Substitutions in a minibinder against ATP synthase subunit delta

The target was ATP synthase subunit delta from Lacticaseibacillus.

Target sequence: MAVTDRDAAPRYGKALFEAAQDQQALSAVSEQLAQVNAVIKATPELMPALASNNLTEADKTDLMGLLTKDSGELVKNLVQILMANGRILGLPAVIEDFSDRFDEATSHVEATVTTAVPLTEGQTQAMNQALAKQLNAKTVGITCVVDPAVIGGVKVQSNDLVIDGTVKTRLAKLRQQLLTN

Starting binder: DEEFWKKLRSIFKLVLAFFEDLVEEAEEESEDEDEEDEEDKEEIFEEAREEAYRLLKQQLGGSSSSFSEEELEDLATQIVLQVAYYYYYFIAR

Modelled complex:
Amino acid sequence: MAVTDRDAAPRYGKALFEAAQDQQALSAVSEQLAQVNAVIKATPELMPALASNNLTEADKTDLMGLLTKDSGELVKNLVQILMANGRILGLPAVIEDFSDRFDEATSHVEATVTTAVPLTEGQTQAMNQALAKQLNAKTVGITCVVDPAVIGGVKVQSNDLVIDGTVKTRLAKLRQQLLTN
Amino acid sequence: DEEFWKKLRSIFKLVLAFFEDLVEEAEEESEDEDEEDEEDKEEIFEEAREEAYRLLKQQLGGSSSSFSEEELEDLATQIVLQVAYYYYYFIAR
Repeated sequence: MAVTDRDAAPRYGKALFEAAQDQQALSAVSEQLAQVNAVIKATPELMPALASNNLTEADKTDLMGLLTKDSGELVKNLVQILMANGRILGLPAVIEDFSDRFDEATSHVEATVTTAVPLTEGQTQAMNQALAKQLNAKTVGITCVVDPAVIGGVKVQSNDLVIDGTVKTRLAKLRQQLLTN
Repeated sequence: DEEFWKKLRSIFKLVLAFFEDLVEEAEEESEDEDEEDEEDKEEIFEEAREEAYRLLKQQLGGSSSSFSEEELEDLATQIVLQVAYYYYYFIAR
């Protein structure tokens, strides 16, 4: 046995991570992979069936559909290439590798916060905590930019996503927390 | 347009991982004979090309795609040529 599924997993995890990062979809992929893990756990017979030589290609496609039912194209493609290379039993290890990379990349996040008026130190700290939670980061470095032309309150930009006034639900809560003193 | 290139880059990255896995498997099984090495390289290329084509068809060939099957096959070939070039020039030093 020259290469194990575990030995191959970092290669696929890196590919998934970099592709998700390029598409600005790290958080979405992380959530989708958590759902894939949940399906694996809830259906213990699924992974052995996918690894089996006893199923047709059509049967395996149906089972992969169950596994990635709520996943985007990137996660579906990952599962497909693992199946094509006989690595499907390595999928949990690939998910773990992605999660490790995701955790490292989001442990400190730089964000630019654009507001109509300067934030106080207290408002900046509250924003930091709220953004850390929303971005799944341990810490957030905030660069504050004041632009009176900003319409609708607060605009937040980070590598993973842009949150502006058009994303009302998430920003409305943050803005209310910062302005209710 | 931007979405198209993002899809191609994601396919490139996934196909590269697939290609690397195949190359490593082939190297562990056979190191010795030049003829087997060339046959392995050709087989690896074709397997990667078939998988690249499958991914492209899934992402770009769905509904009213502007790509013919011949164009998707050509694109798959170009992706794997770039993957192989990248692997042998930058990874397998």

Nothing was measured in the lab; the structures and the effect of every change were computed predictions.

1. E24D and E28A, in the binder's first helix, together improved the modelled interface. The shorter Asp24 kept the salt bridge to target Arg11 but no longer reached target Val3. Glu28 had also rested on Val3, whereas Ala28 only grazed the target's N-terminus, and binder Ser10 lost its hydrogen bond to target Gln23. These losses did not explain the gain. Both substitutions were carried forward.

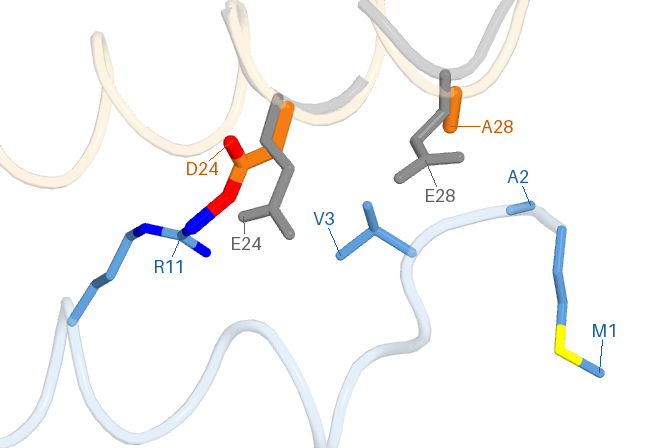
E24D and E28A beside target Met1, Ala2, Val3 and Arg11, with old side chains gray, new ones orange and target residues blue. Here and below, any dashes link polar atoms that lie close in one sampled model; only those that persist from model to model count as bonds in the text.

2. With K13Y and E25Q, also in the first helix, predicted affinity increased. Tyr13 lay against target Ala15, Glu18 and Ala19, as the lysine had, and its broad ring may have covered the small alanines better. Gln25 gave up the glutamate's salt bridge to target Arg87, so that pairing appeared dispensable. Both were kept, though their contributions could not be separated.

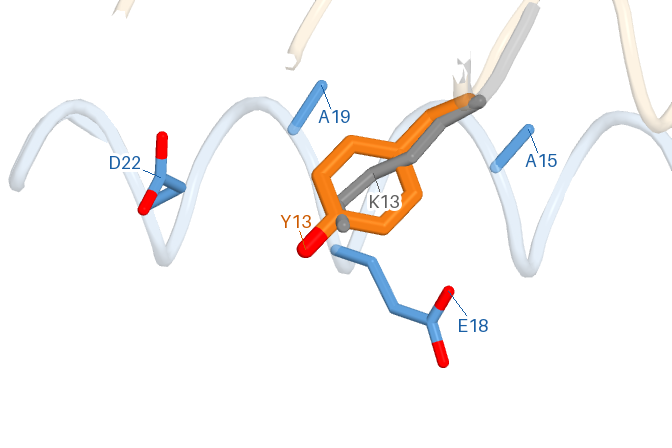
K13Y with target Ala15, Glu18, Ala19 and Asp22.

3. D24E and Q59D left predicted binding about the same. Glu24 regained target Val3 and still paired with target Arg11. In the binder's second helix, Gln59 had leaned on target Glu73; Asp59 brought a like charge near it but hydrogen-bonded to target Asn77. Binder Lys7 also paired with Glu73, and binder Gln58 bonded to Asn77. Gains and repulsion may have cancelled, and neither substitution was kept.

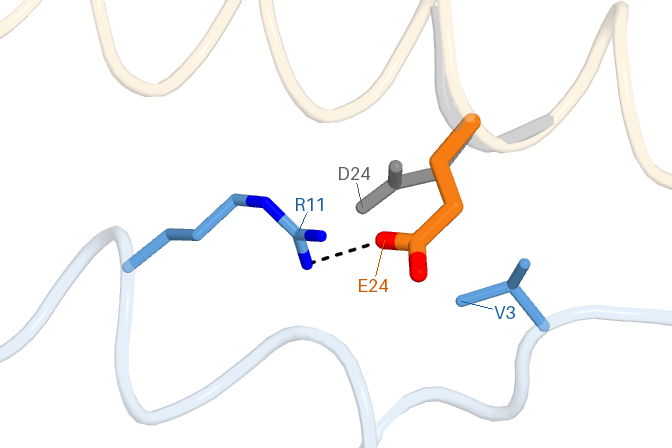
D24E with target Val3 and Arg11.

4. Y13K, F18Y and Q25M were predicted to weaken binding and were dropped. The contacts hardly changed: Lys13 met the tyrosine's partners, Tyr18 sat against target Ala84 and Asn85 as Phe18 had, and Met25 remained peripheral. Losing the ring at position 13 or having to accommodate a hydroxyl at 18 could have been responsible.

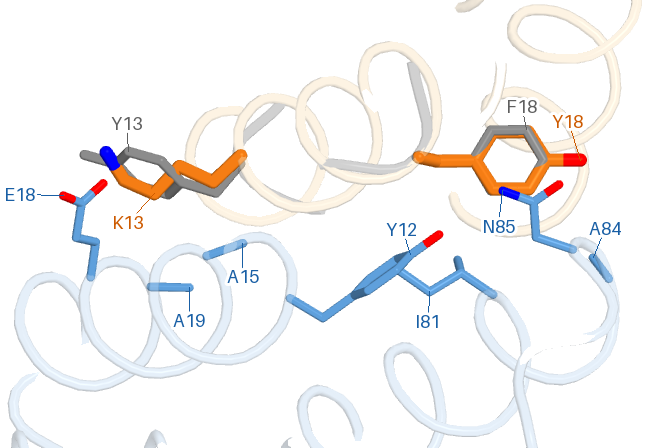
Y13K and F18Y with target Tyr12, Ala15, Glu18, Ala19, Ile81, Ala84 and Asn85.

5. When F18Y was combined with E20P and E31G, the modelled interface deteriorated sharply. The binder could no longer be placed reliably. Its Glu20 had lain along target Arg11 in a salt bridge; proline removed that charge and probably disturbed the first helix, since it lacks a backbone NH. Binder Glu31, in a loop, had made no lasting contact. All three were discarded.

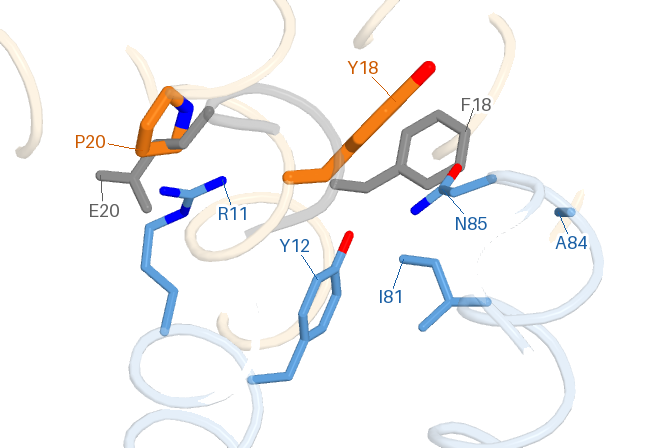
F18Y and E20P with target Arg11, Tyr12, Ile81, Ala84 and Asn85.

6. L14E and D21S were predicted to impair binding severely, leaving no trustworthy pose, and were not kept. Leu14 had nestled against target Leu74, Asn77 and Ile81, a largely nonpolar patch where burying a carboxylate would be costly. Asp21 had hydrogen-bonded to target Tyr12 and Asn85 and paired with target Arg87, a network that a short, neutral serine was unlikely to sustain. Either loss might have sufficed.

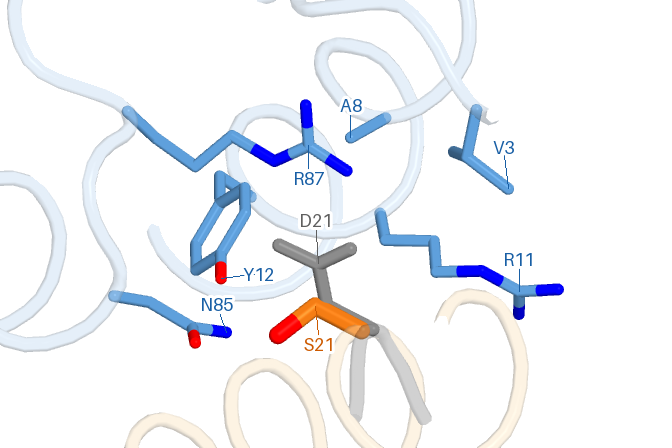
D21S, laid onto the earlier design's pose, with target Val3, Ala8, Arg11, Tyr12, Asn85 and Arg87.

7. With Y13R and E31I, predicted affinity decreased. Arg13 formed salt bridges to target Glu18 and Asp22 but left target Ala15, while binder Arg9 lost its own bridge to Asp22. Binder Ser10, Leu14 and Phe18 picked up contacts, and Ile31 in the loop found no steady partner. The new charge pairs thus seemed a poor exchange for the tyrosine ring, and the best design so far stood.

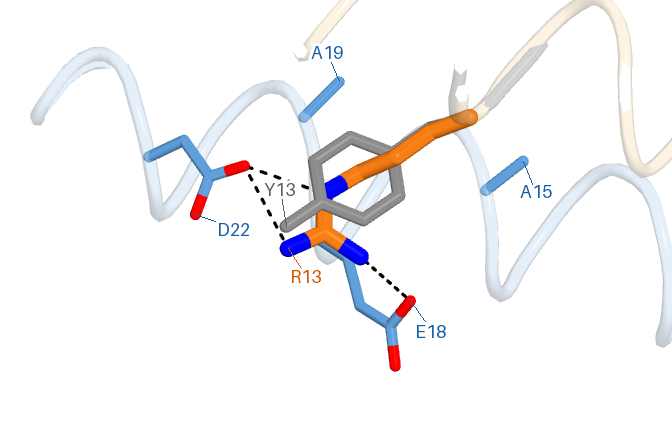
Y13R with target Ala15, Glu18, Ala19 and Asp22.

8. K7A, V15I and A26K, all in the first helix, were predicted to strengthen binding. None of these positions steadily touched the target before or after, so the effect was presumably indirect, perhaps through how the helix sat. Binder Phe18 gained a backbone hydrogen bond with target Asn85, binder Gln25 bonded to that residue's backbone, and binder Asp21 settled against target Arg87. Meanwhile, binder Leu22 and Gln58 let go of target Asn85 and Gln80, respectively. All three substitutions were carried forward.

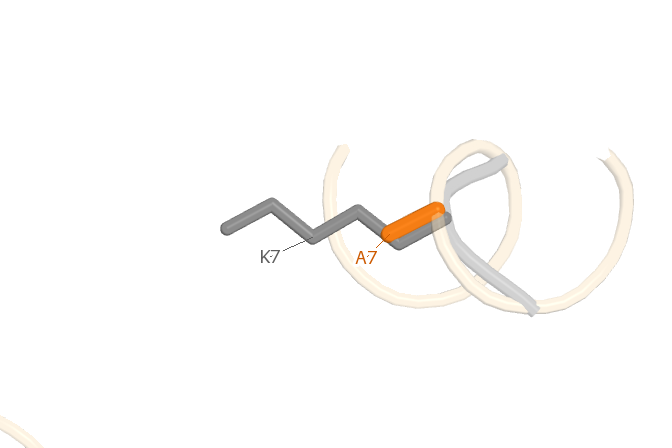
K7A, with no target residue near enough to be drawn.

9. F18N and Q59H greatly decreased predicted affinity, and the binder's position became uncertain. Phe18 had covered target Ile81, Ala84 and Asn85, while Gln59 had hydrogen-bonded to target Asn77. A small polar amide was probably a poor replacement for the ring on that surface, although the histidine may have contributed. Neither was retained.

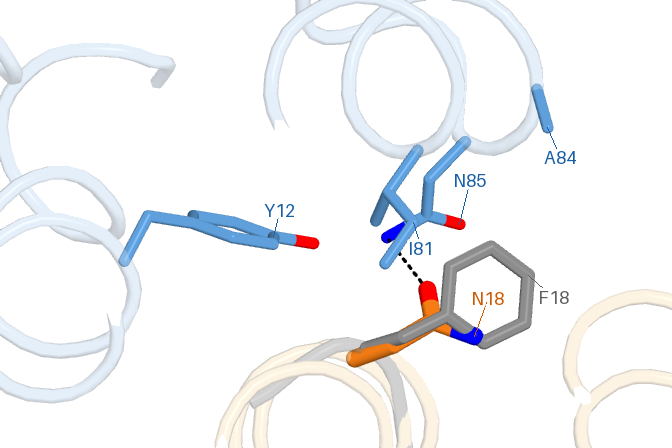
F18N with target Tyr12, Ile81, Ala84 and Asn85.

10. E29A, in the first helix, and S68T, in a loop, made no appreciable difference to the modelled interface. Neither position engaged the target consistently with either side chain, and the best design so far was unchanged.

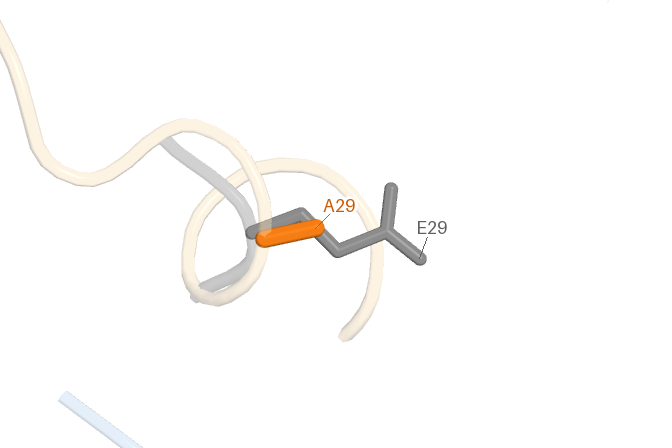
E29A, with no target residue close enough to show.

11. F18S and A28W were predicted to impair binding. Ser18 hydrogen-bonded to target Asn85 but lost the ring's packing, and binder Glu51 came away from target Gln80 and Ile81. Binder Asp21 also lost its hydrogen bond to Asn85. Trp28 lay against target Met1 and Ala2, which alanine had only brushed, but this apparently could not make up for the loss of Phe18. Both were dropped.

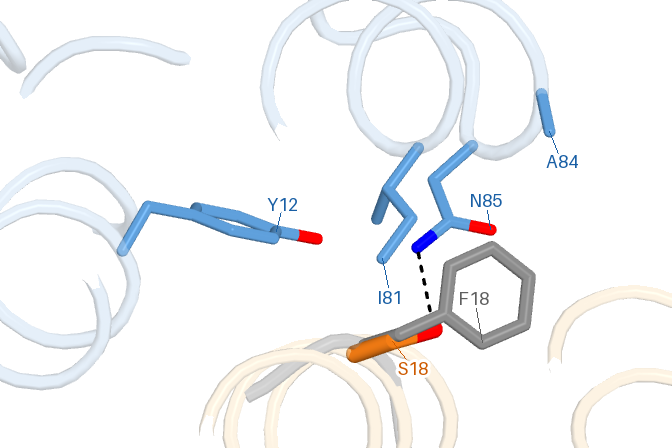
F18S with target Tyr12, Ile81, Ala84 and Asn85.

12. After F45R and L55M, in the second helix, predicted affinity held roughly level. Position 45 had no steady target contact either way. Leu55 had spanned target Asn77, Gln80 and Ile81, whereas Met55 touched only Asn77, and binder Glu51 and Gln59 lost their hydrogen bonds. This edge of the interface seemed to tolerate some rearrangement. The pair was not adopted.

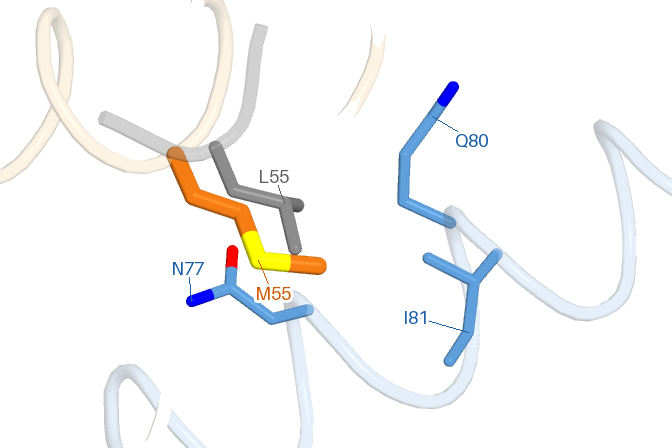
L55M with target Asn77, Gln80 and Ile81.

13. L14K and L55Q were predicted to weaken binding drastically, and no reliable complex emerged. The two leucines had converged from separate helices on target Asn77 and Ile81, so charged and polar replacements probably spoiled a shared hydrophobic contact. Both charges had now fared badly at position 14, though each came with another substitution. The leucines stayed.

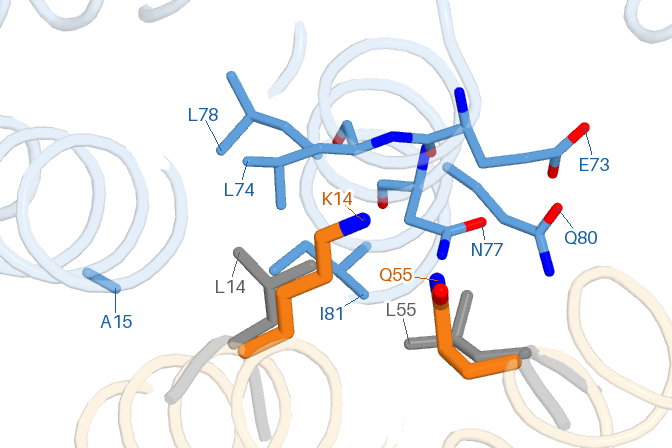
L14K and L55Q, laid onto the earlier design's pose, with target residues including Leu74, Asn77, Gln80 and Ile81.

14. With Y13N and L14I, the modelled interface deteriorated greatly. Of their predecessors' target partners, Asn13 kept only Ala15 and Ile14 only Ile81. Binder Glu51 and Leu55 also lost their hold on target Gln80, although binder Gln58 bonded to it. Isoleucine is as nonpolar as leucine but branches nearer the backbone, so shape may have mattered here alongside the missing ring. Neither substitution was kept.

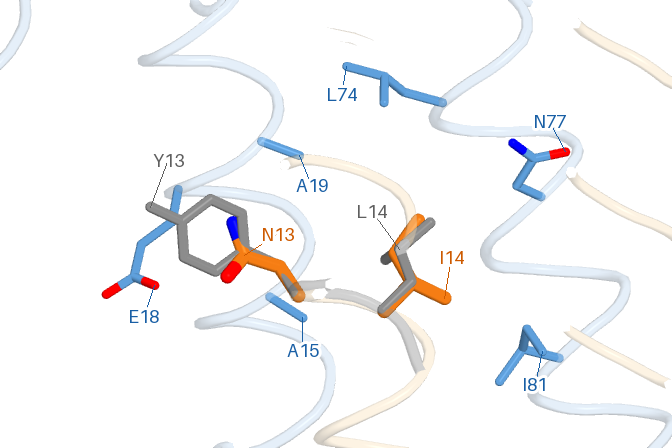
L14I and Y13N, with the old binder laid onto the new pose, beside target Ala15, Glu18, Ala19, Leu74, Asn77 and Ile81.

15. Y13L, E51D and Q58M lowered predicted affinity and were set aside. Leu13 kept the tyrosine's partners. In the second helix, the shorter Asp51 lost the hydrogen bond to target Gln80 and the packing against target Ile81, and scarcely reached target Ala84, while Met58 made firmer contact with Gln80. Binder Phe18 also lost its backbone hydrogen bond. The reduced reach at 51 was a plausible cause, as was the smaller surface at 13.

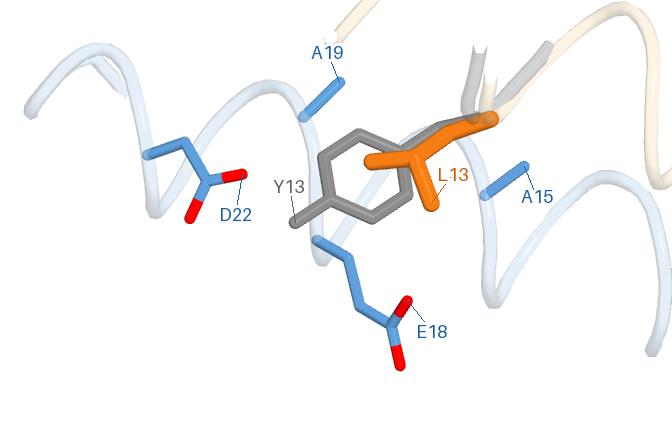
Y13L with target Ala15, Glu18, Ala19 and Asp22.

Design 8 was the best overall, carrying K7A, K13Y, V15I, E24D, E25Q, A26K and E28A. Its interface was modelled with confidence, and its predicted binding was far better than that of the starting design.

Final binder: DEEFWKALRSIFYLILAFFEDLVDQKEAESEDEDEEDEEDKEEIFEEAREEAYRLLKQQLGGSSSSFSEEELEDLATQIVLQVAYYYYYFIAR

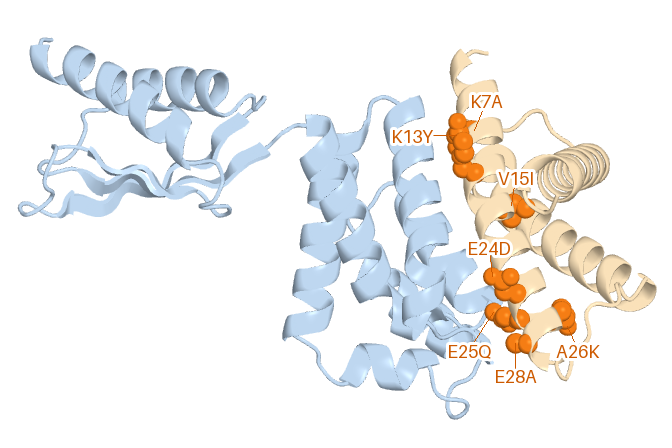
The final complex, with the target pale blue, the binder pale orange and side chains that differ from the start as orange spheres.

The predictions favored a nonpolar center on the binder's first helix: leucine at 14 against target Leu74, Asn77 and Ile81, phenylalanine at 18 over target Ile81, Ala84 and Asn85, and tyrosine at 13 across target Ala15, Glu18 and Ala19. Beside these, the binder's small Ala17 fitted against target Arg11 and Tyr12. Acidic side chains met the target's arginines, with binder Glu20 and Asp24 on Arg11 and binder Asp21 linking Arg87 with target Tyr12 and Asn85. On the second helix, the favored residues were a glutamate at 51, long enough to reach target Gln80, and a nonpolar side chain at 55, where methionine was tolerated.

Because substitutions always came in groups, these assignments remained inferences. The predictions disfavored designs with charge or early branching at 14, a nonaromatic residue at 13, a more polar residue at 18, proline at 20, serine at 21 or a shorter acid at 51. Extra salt bridges and contacts with the target's N-terminus did not appear to compensate for lost aromatic packing.